# A minibinder against an actinomycete sensor histidine kinase

Starting minibinder: MSLLERLELFVEEIEKLGEDVENNSPPGEDEPTITERQDEEQGKIMEENADFIKEAADSDEIYGEDDPRLILIFLIILSHFEVYLELKAAQQ

Its target, a sensor histidine kinase sequence from Actinomycetes: MADSGLDVTLTGEVPRDAGPAVQRAAYRTVQEALTNVRKHAPGSTVEVAFRRCGSAVEVTVANTVGLHPALGLPSARHGLIGLRERAEQLGGALSHGPTPDGGYLLHVRLPLHRAVHGP

Modelled complex:
Amino acid sequence: MADSGLDVTLTGEVPRDAGPAVQRAAYRTVQEALTNVRKHAPGSTVEVAFRRCGSAVEVTVANTVGLHPALGLPSARHGLIGLRERAEQLGGALSHGPTPDGGYLLHVRLPLHRAVHGP
Amino acid sequence: MSLLERLELFVEEIEKLGEDVENNSPPGEDEPTITERQDEEQGKIMEENADFIKEAADSDEIYGEDDPRLILIFLIILSHFEVYLELKAAQQ
Repeated sequence: MADSGLDVTLTGEVPRDAGPAVQRAAYRTVQEALTNVRKHAPGSTVEVAFRRCGSAVEVTVANTVGLHPALGLPSARHGLIGLRERAEQLGGALSHGPTPDGGYLLHVRLPLHRAVHGP
Repeated sequence: MSLLERLELFVEEIEKLGEDVENNSPPGEDEPTITERQDEEQGKIMEENADFIKEAADSDEIYGEDDPRLILIFLIILSHFEVYLELKAAQQ
């Protein structure tokens, strides 16, 4: 897949003790982020990172500035709204924005499980 | 055949197609031209398998898989397919 215009690297993993809803939300975050990178920063390098932070997992998708012109497709704002709503339903948060060197950062923090449930 | 086994085979097919496009390219052809051709050919295969891709994307089973590399590769394929479909729709 690096040959399809994105160079994607993965660091870490979603913790195994995360509940199914958290695992789904973490991977849906990555899916939406990759779609946005393809549309708006083709040819960029993408780092996907999962990091345990206390009782939460942090999902980070960061891309460099694109090597080719953006595709001119509509913004994926609807996808980010849905991601934020999902994260907040799980007790987490979403932030995103441009980086100083011309790339973009999406960050989602999710508690490892809902407060009212455990295995 | 399980959904995950079908996905693994599909991922292998997509990757092999991309390699074949690159290997059949003239020596010295620029990378953007090769990439564009790869995207077009891989998009056609994904379009032929759209029902399967949608089934996999809607399945909670995929997101419970312990192998994050397989899941990441699938998400990369999904991002490619979604953009491919948007580009085709925009060309109307």

The starting design laid helix 4 along the target's helical face from Y27 to K39, also reaching the target's strand residues V8 and L10. Binder helix 3 met target R24 and Y27, while helix 2 touched target loops at S4 and H68. None of these binders was made or tested; all structures and outcomes were computed.

Each round applied replacements to the reference, the best design up to that point. Residues belong to the binder unless marked as the target's.

## Round 1

H80M and L87E changed helix 4, where H80 lay against target R38 and L87 against target L71 and L73. The predicted result was about equivalent to the reference, which stayed. M80 kept its contact and E87 retained only target L73, suggesting some tolerance at both positions.

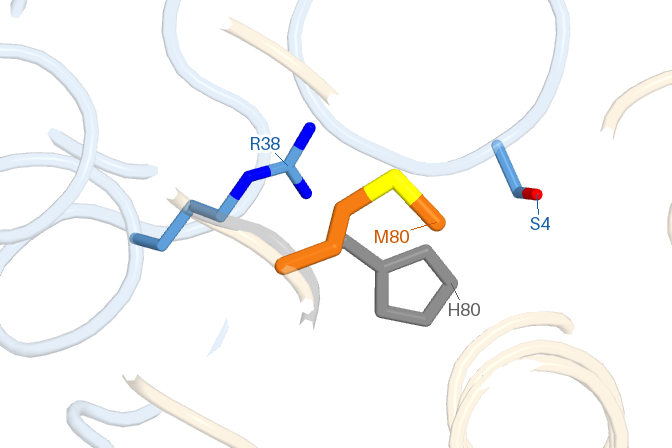
H80M beside target S4 and R38, with the old side chain gray, the new one orange and target residues blue. These views use one predicted model apiece and draw its polar contacts as dashes; the description keeps to bonds found in a majority of the models.

## Round 2

I76M replaced a helix 4 isoleucine touching target M1 and V8. The resulting complex was predicted to be tighter, and the variant became the reference. M76 touched target D3 and V8 and made a backbone hydrogen bond with target R38, while I73 picked up target M1. The longer, unbranched side chain probably fitted this site better.

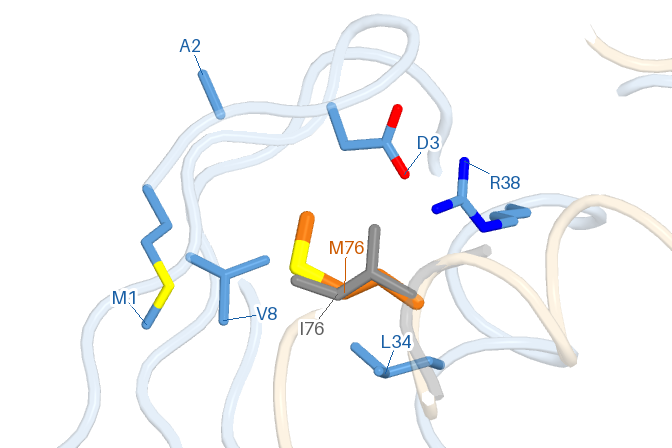
I76M among target M1, D3, V8 and R38.

## Round 3

L72F, L75Y, L78Q and E86F altered helix 4. L72 had touched target M1, V8 and L10; L75, target Y27 and V30; L78, target Q31; and E86, target K39 and L73. Judged against the reference, the predicted hold was far looser. No reliable pose emerged, perhaps because aromatic rings crowded sites suited to leucine.

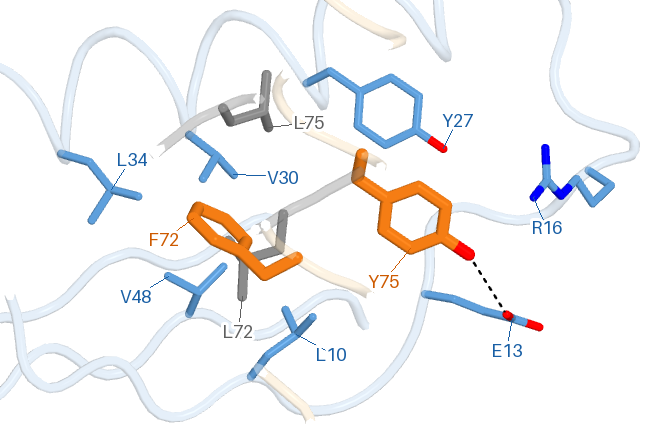
L72F and L75Y near target L10, Y27 and V30.

## Round 4

E82D and V83A shortened two helix 4 residues: E82 had hydrogen-bonded to target T35 near target E32, and V83 had rested against target R38 and K39. With this pair, predicted binding was far looser. The binder could not be placed reliably, so lost reach and packing remained only a possible cause.

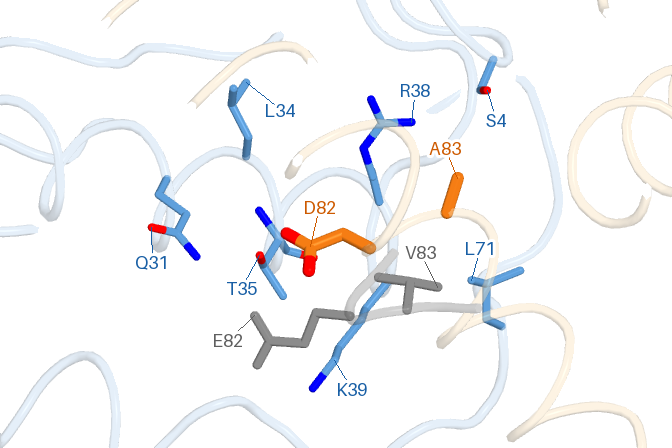
V83A and E82D overlaid on the reference pose, near target T35, R38 and K39.

## Round 5

E31I and D39T in helix 2 accompanied S59N in a loop and I71K in helix 4. E31 had lacked a lasting contact, D39 had hydrogen-bonded to target S4, S59 had grazed target R24, and I71 had leaned on target Y27. The prediction came out far worse than the reference. T39 and N59 lost their contacts. K71 hydrogen-bonded to target Y27 but sat near target R16, suggesting repulsion between positive charges.

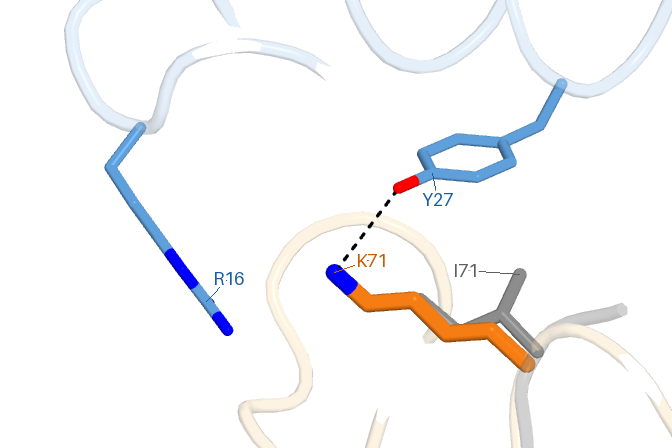
I71K beside target R16 and Y27.

## Round 6

D60T, Y63L, L72Y and M76F came together. In helix 3, D60 had formed a salt bridge with target R24, and Y63 had touched target R24 and Y27; L72 and M76 had shared target V8. The complex was predicted to be far less tight than the reference's. Without a dependable pose, lost charge pairing and excess bulk were both plausible causes.

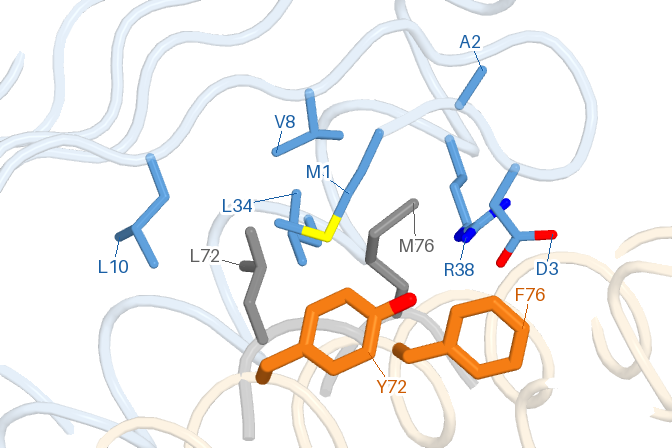
L72Y and M76F overlaid on the reference pose, near target V8, L10 and R38.

## Round 7

G64Y, D66F, I71R and M76R ran from helix 3 into helix 4. G64 had brushed target Q23, loop residue D66 had paired with target R16, I71 had touched target Y27, and M76 target D3, V8 and R38. Against the reference, the modelled hold was looser. R71 hydrogen-bonded to target Y27 and R76 formed a salt bridge with target D3, but losing the D66 bridge may have outweighed these gains.

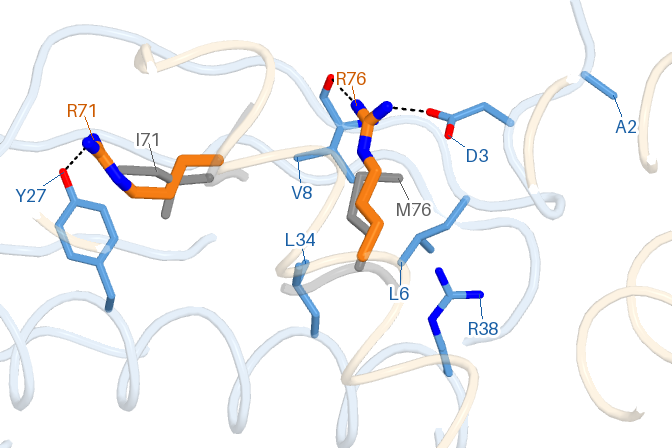
M76R and I71R with target D3, Y27 and R38.

## Round 8

D58T, D60F, E82A and E86D changed four acidic residues. D58 had grazed target R24, E82 had hydrogen-bonded to target T35, and D60 and E86 had formed salt bridges with target R24 and K39, respectively. For this set, computed binding was far looser. The pose was uncertain, though disrupted salt bridges were a reasonable suspicion.

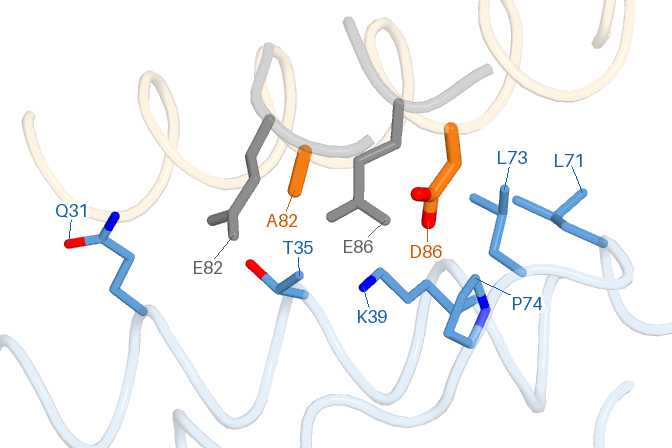
E86D and E82A overlaid on the reference pose, near target T35 and K39.

## Round 9

E86I alone replaced the glutamate that paired with target K39 and touched target L73. The prediction was far worse than the reference. The binder adopted a different pose, with I86 against target P20, Q23, R24 and Y27. The salt bridge had probably helped anchor the original arrangement.

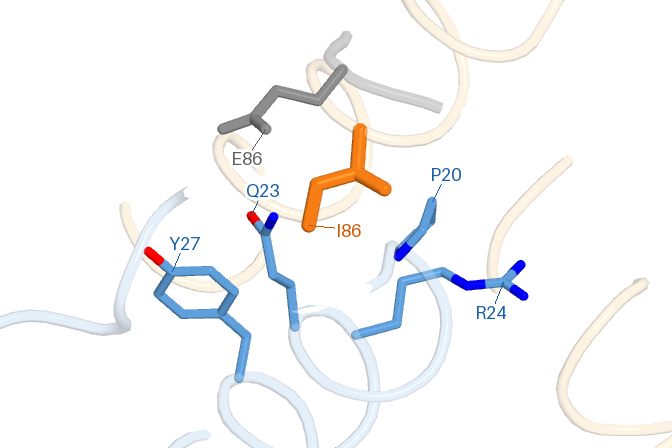
E86I near target P20, Q23, R24 and Y27, with the reference binder overlaid on the variant's pose.

## Round 10

P32S in helix 2 joined P68W, L78Y and S79W in helix 4. P32 had touched target H68; P68, target L10 and E13; and L78, target Q31. S79 had nestled against target L34 and T35, hydrogen-bonding to target R38. The modelled complex was far less tight than the reference's. No trustworthy pose resulted; tryptophan may have been too large for the serine's space.

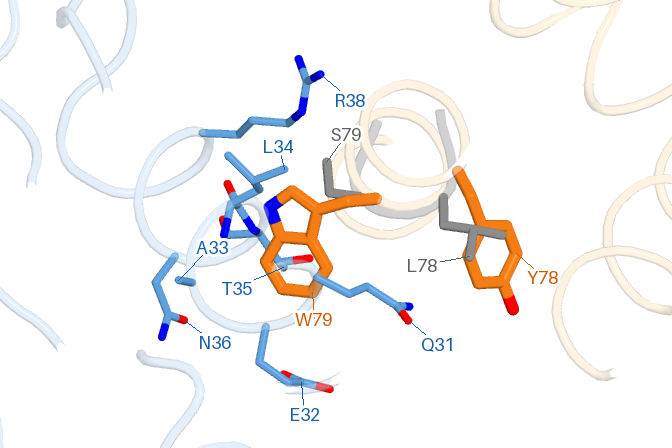
S79W and L78Y overlaid on the reference pose, near target Q31, L34, T35 and R38.

## Round 11

G64N, R69W, L78N and V83Y came next. G64 had skimmed target Q23, while R69 had touched target M1, L78 target Q31, and V83 target R38 and K39. Compared with the reference, the expected hold was far looser. All four new residues made contacts, but E82 lost its hydrogen bond to target T35 and E86 left target L73. The bulky Y83 may have displaced these neighbours.

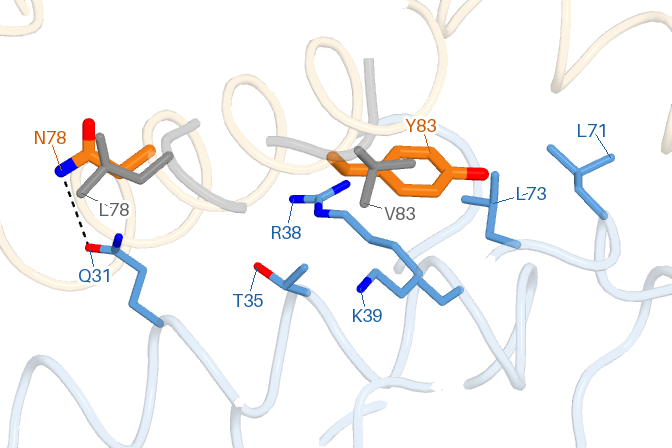
V83Y and L78N beside target Q31, R38, K39 and L73.

## Round 12

E86F put an aromatic ring where glutamate had met target K39 and L73. With this replacement, the binder was predicted to bind far more loosely. F86 still touched target L73 but could not form the salt bridge, suggesting that nonpolar contact was no substitute for the charge.

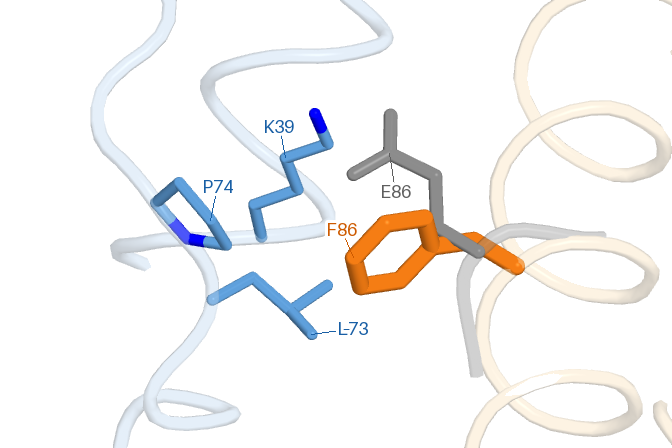
E86F beside target K39, L73 and P74.

## Round 13

Y63H and I71V shrank two residues lying against target Y27, with Y63 also touching target R24. The computed result was far worse than the reference. Both still reached target Y27, but H63 lost target R24 and P32 lost target H68. Smaller side chains probably covered this aromatic patch less fully.

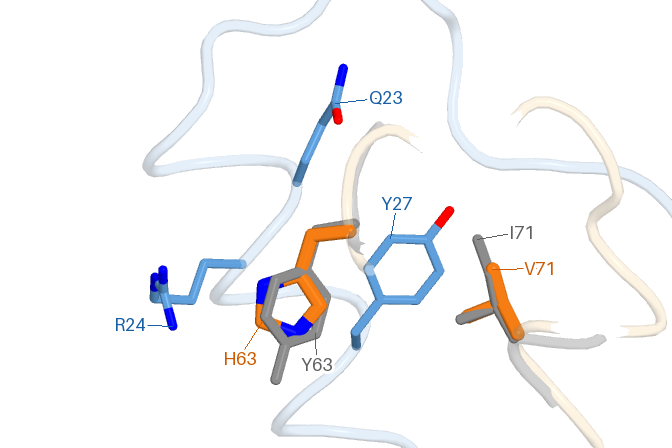
Y63H and I71V around target Q23, R24 and Y27.

## Round 14

I73K and E82Q changed helix 4, where I73 had touched target M1 and E82 had hydrogen-bonded to target T35 near target E32. The complex was predicted to be tighter, and both replacements entered the reference. K73 had no lasting contact, and Q82 only brushed target T35. Relief of repulsion from target E32 was a plausible reason, although neither replacement was tried alone.

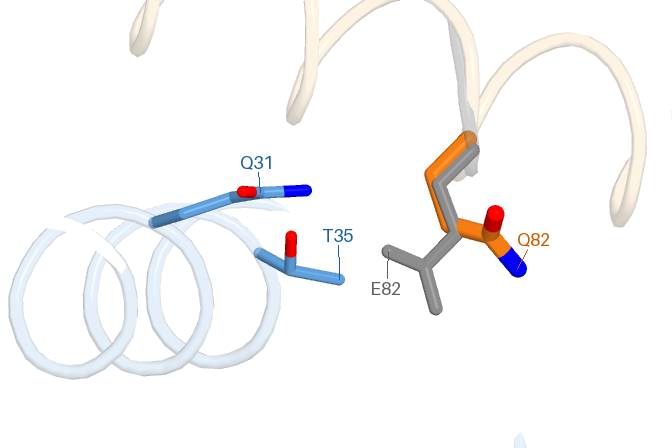
E82Q beside target Q31 and T35.

## Round 15

Y63F and M76Q replaced the tyrosine against target R24 and Y27 and the methionine against target M1, D3 and V8. Judged against the reference, the predicted hold was looser. F63 lost target R24, and Q76 lost target M1 and D3 while keeping its backbone hydrogen bond. Either the missing hydroxyl or glutamine's polarity could have contributed.

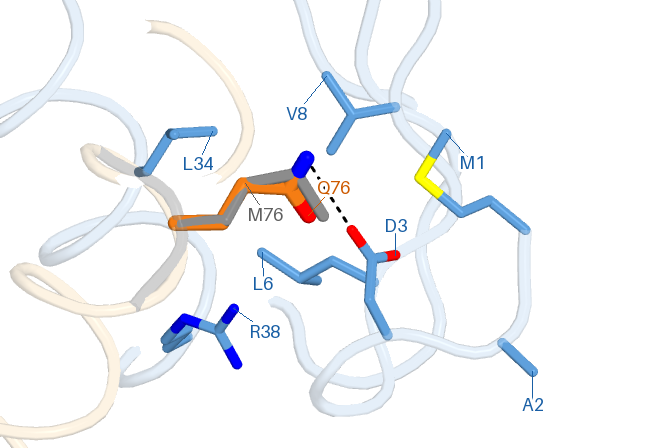
M76Q among target M1, D3, V8 and R38.

## Round 16

L17V, P32D, T35R and Q82E were combined. L17 in helix 1 had lacked a stable target contact, P32 had touched target H68, binder T35 had grazed target S4 and G5, and Q82 had grazed target T35. This variant was predicted to bind much like the reference, which stayed. R35 settled against target S4 and G5, while E82 again approached target E32, so a gain and a penalty may have cancelled.

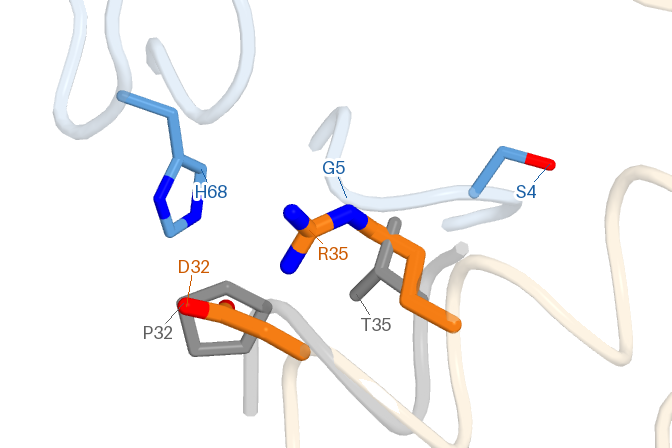
T35R and P32D near target S4, G5 and H68.

## Round 17

D39K and Q42S altered helix 2, where D39 had lightly touched target S4 and Q42 had hydrogen-bonded to it. The prediction was worse than the reference. Neither new residue maintained a target contact, so the lost hydrogen bond was a likely contributor.

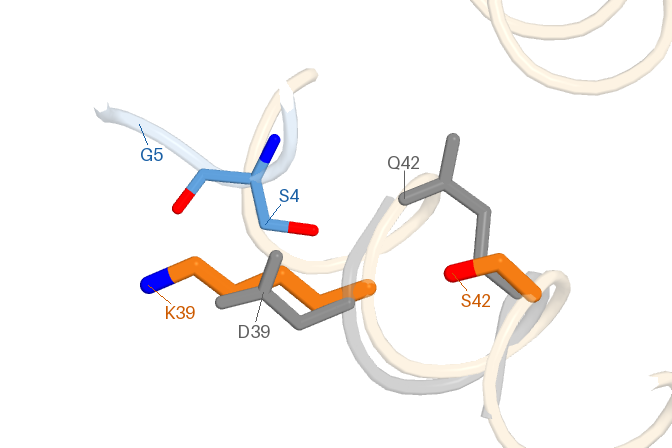
D39K and Q42S near target S4 and G5.

## Round 18

L3I, P32D, T35R and E65S came together. L3 in helix 1 had made no lasting target contact, P32 had touched target H68, binder T35 had skimmed target S4 and G5, and loop residue E65 had shared a backbone hydrogen bond with target R16. The complex was predicted to be tighter, and all four entered the reference. R35 lay against target S4, G5 and H68, D32 only grazed target H68, and S65 lost the bond. Arginine's reach may have helped, but its effect was not isolated.

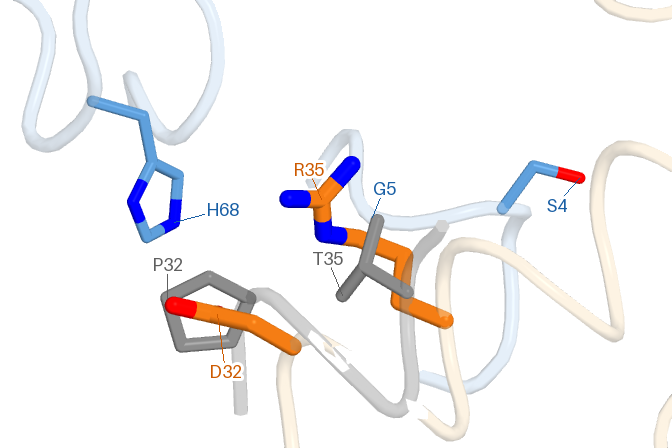
T35R and P32D beside target S4, G5 and H68.

## What this target wants from a binder

The best design overall came from round 18: MSILERLELFVEEIEKLGEDVENNSPPGEDEDTIRERQDEEQGKIMEENADFIKEAADSDEIYGSDDPRLILKFLMILSHFQVYLELKAAQQ

It carried L3I, P32D, T35R, E65S, I73K, I76M and E82Q, and was predicted to bind far better than the start, with a confidently modelled interface.

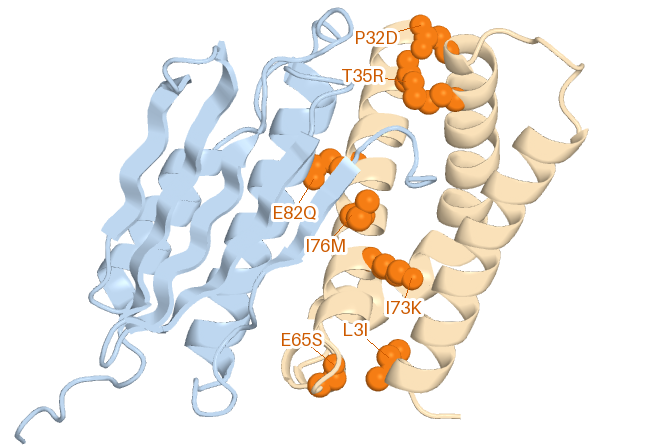
The final complex, with the target pale blue, the binder pale orange and side chains differing from the start as orange spheres.

The predictions favored a largely nonpolar helix 4 face, with I71, L72, L75, L78 and V83 alongside a small S79. The clearest evidence, from single replacements, supported flexible methionine at 76 and glutamate at 86, opposite target K39.

Grouped replacements gave more tentative support to tyrosine at 63, acidic D60 and D66 facing target R24 and R16, neutral glutamine at 82, and long, polar R35 and Q42 near target S4. The predictions argued against hydrophobic residues at 86 and, less directly, against positive charge at 71, smaller side chains around target Y27, and bulky aromatics along the contact face of helix 4.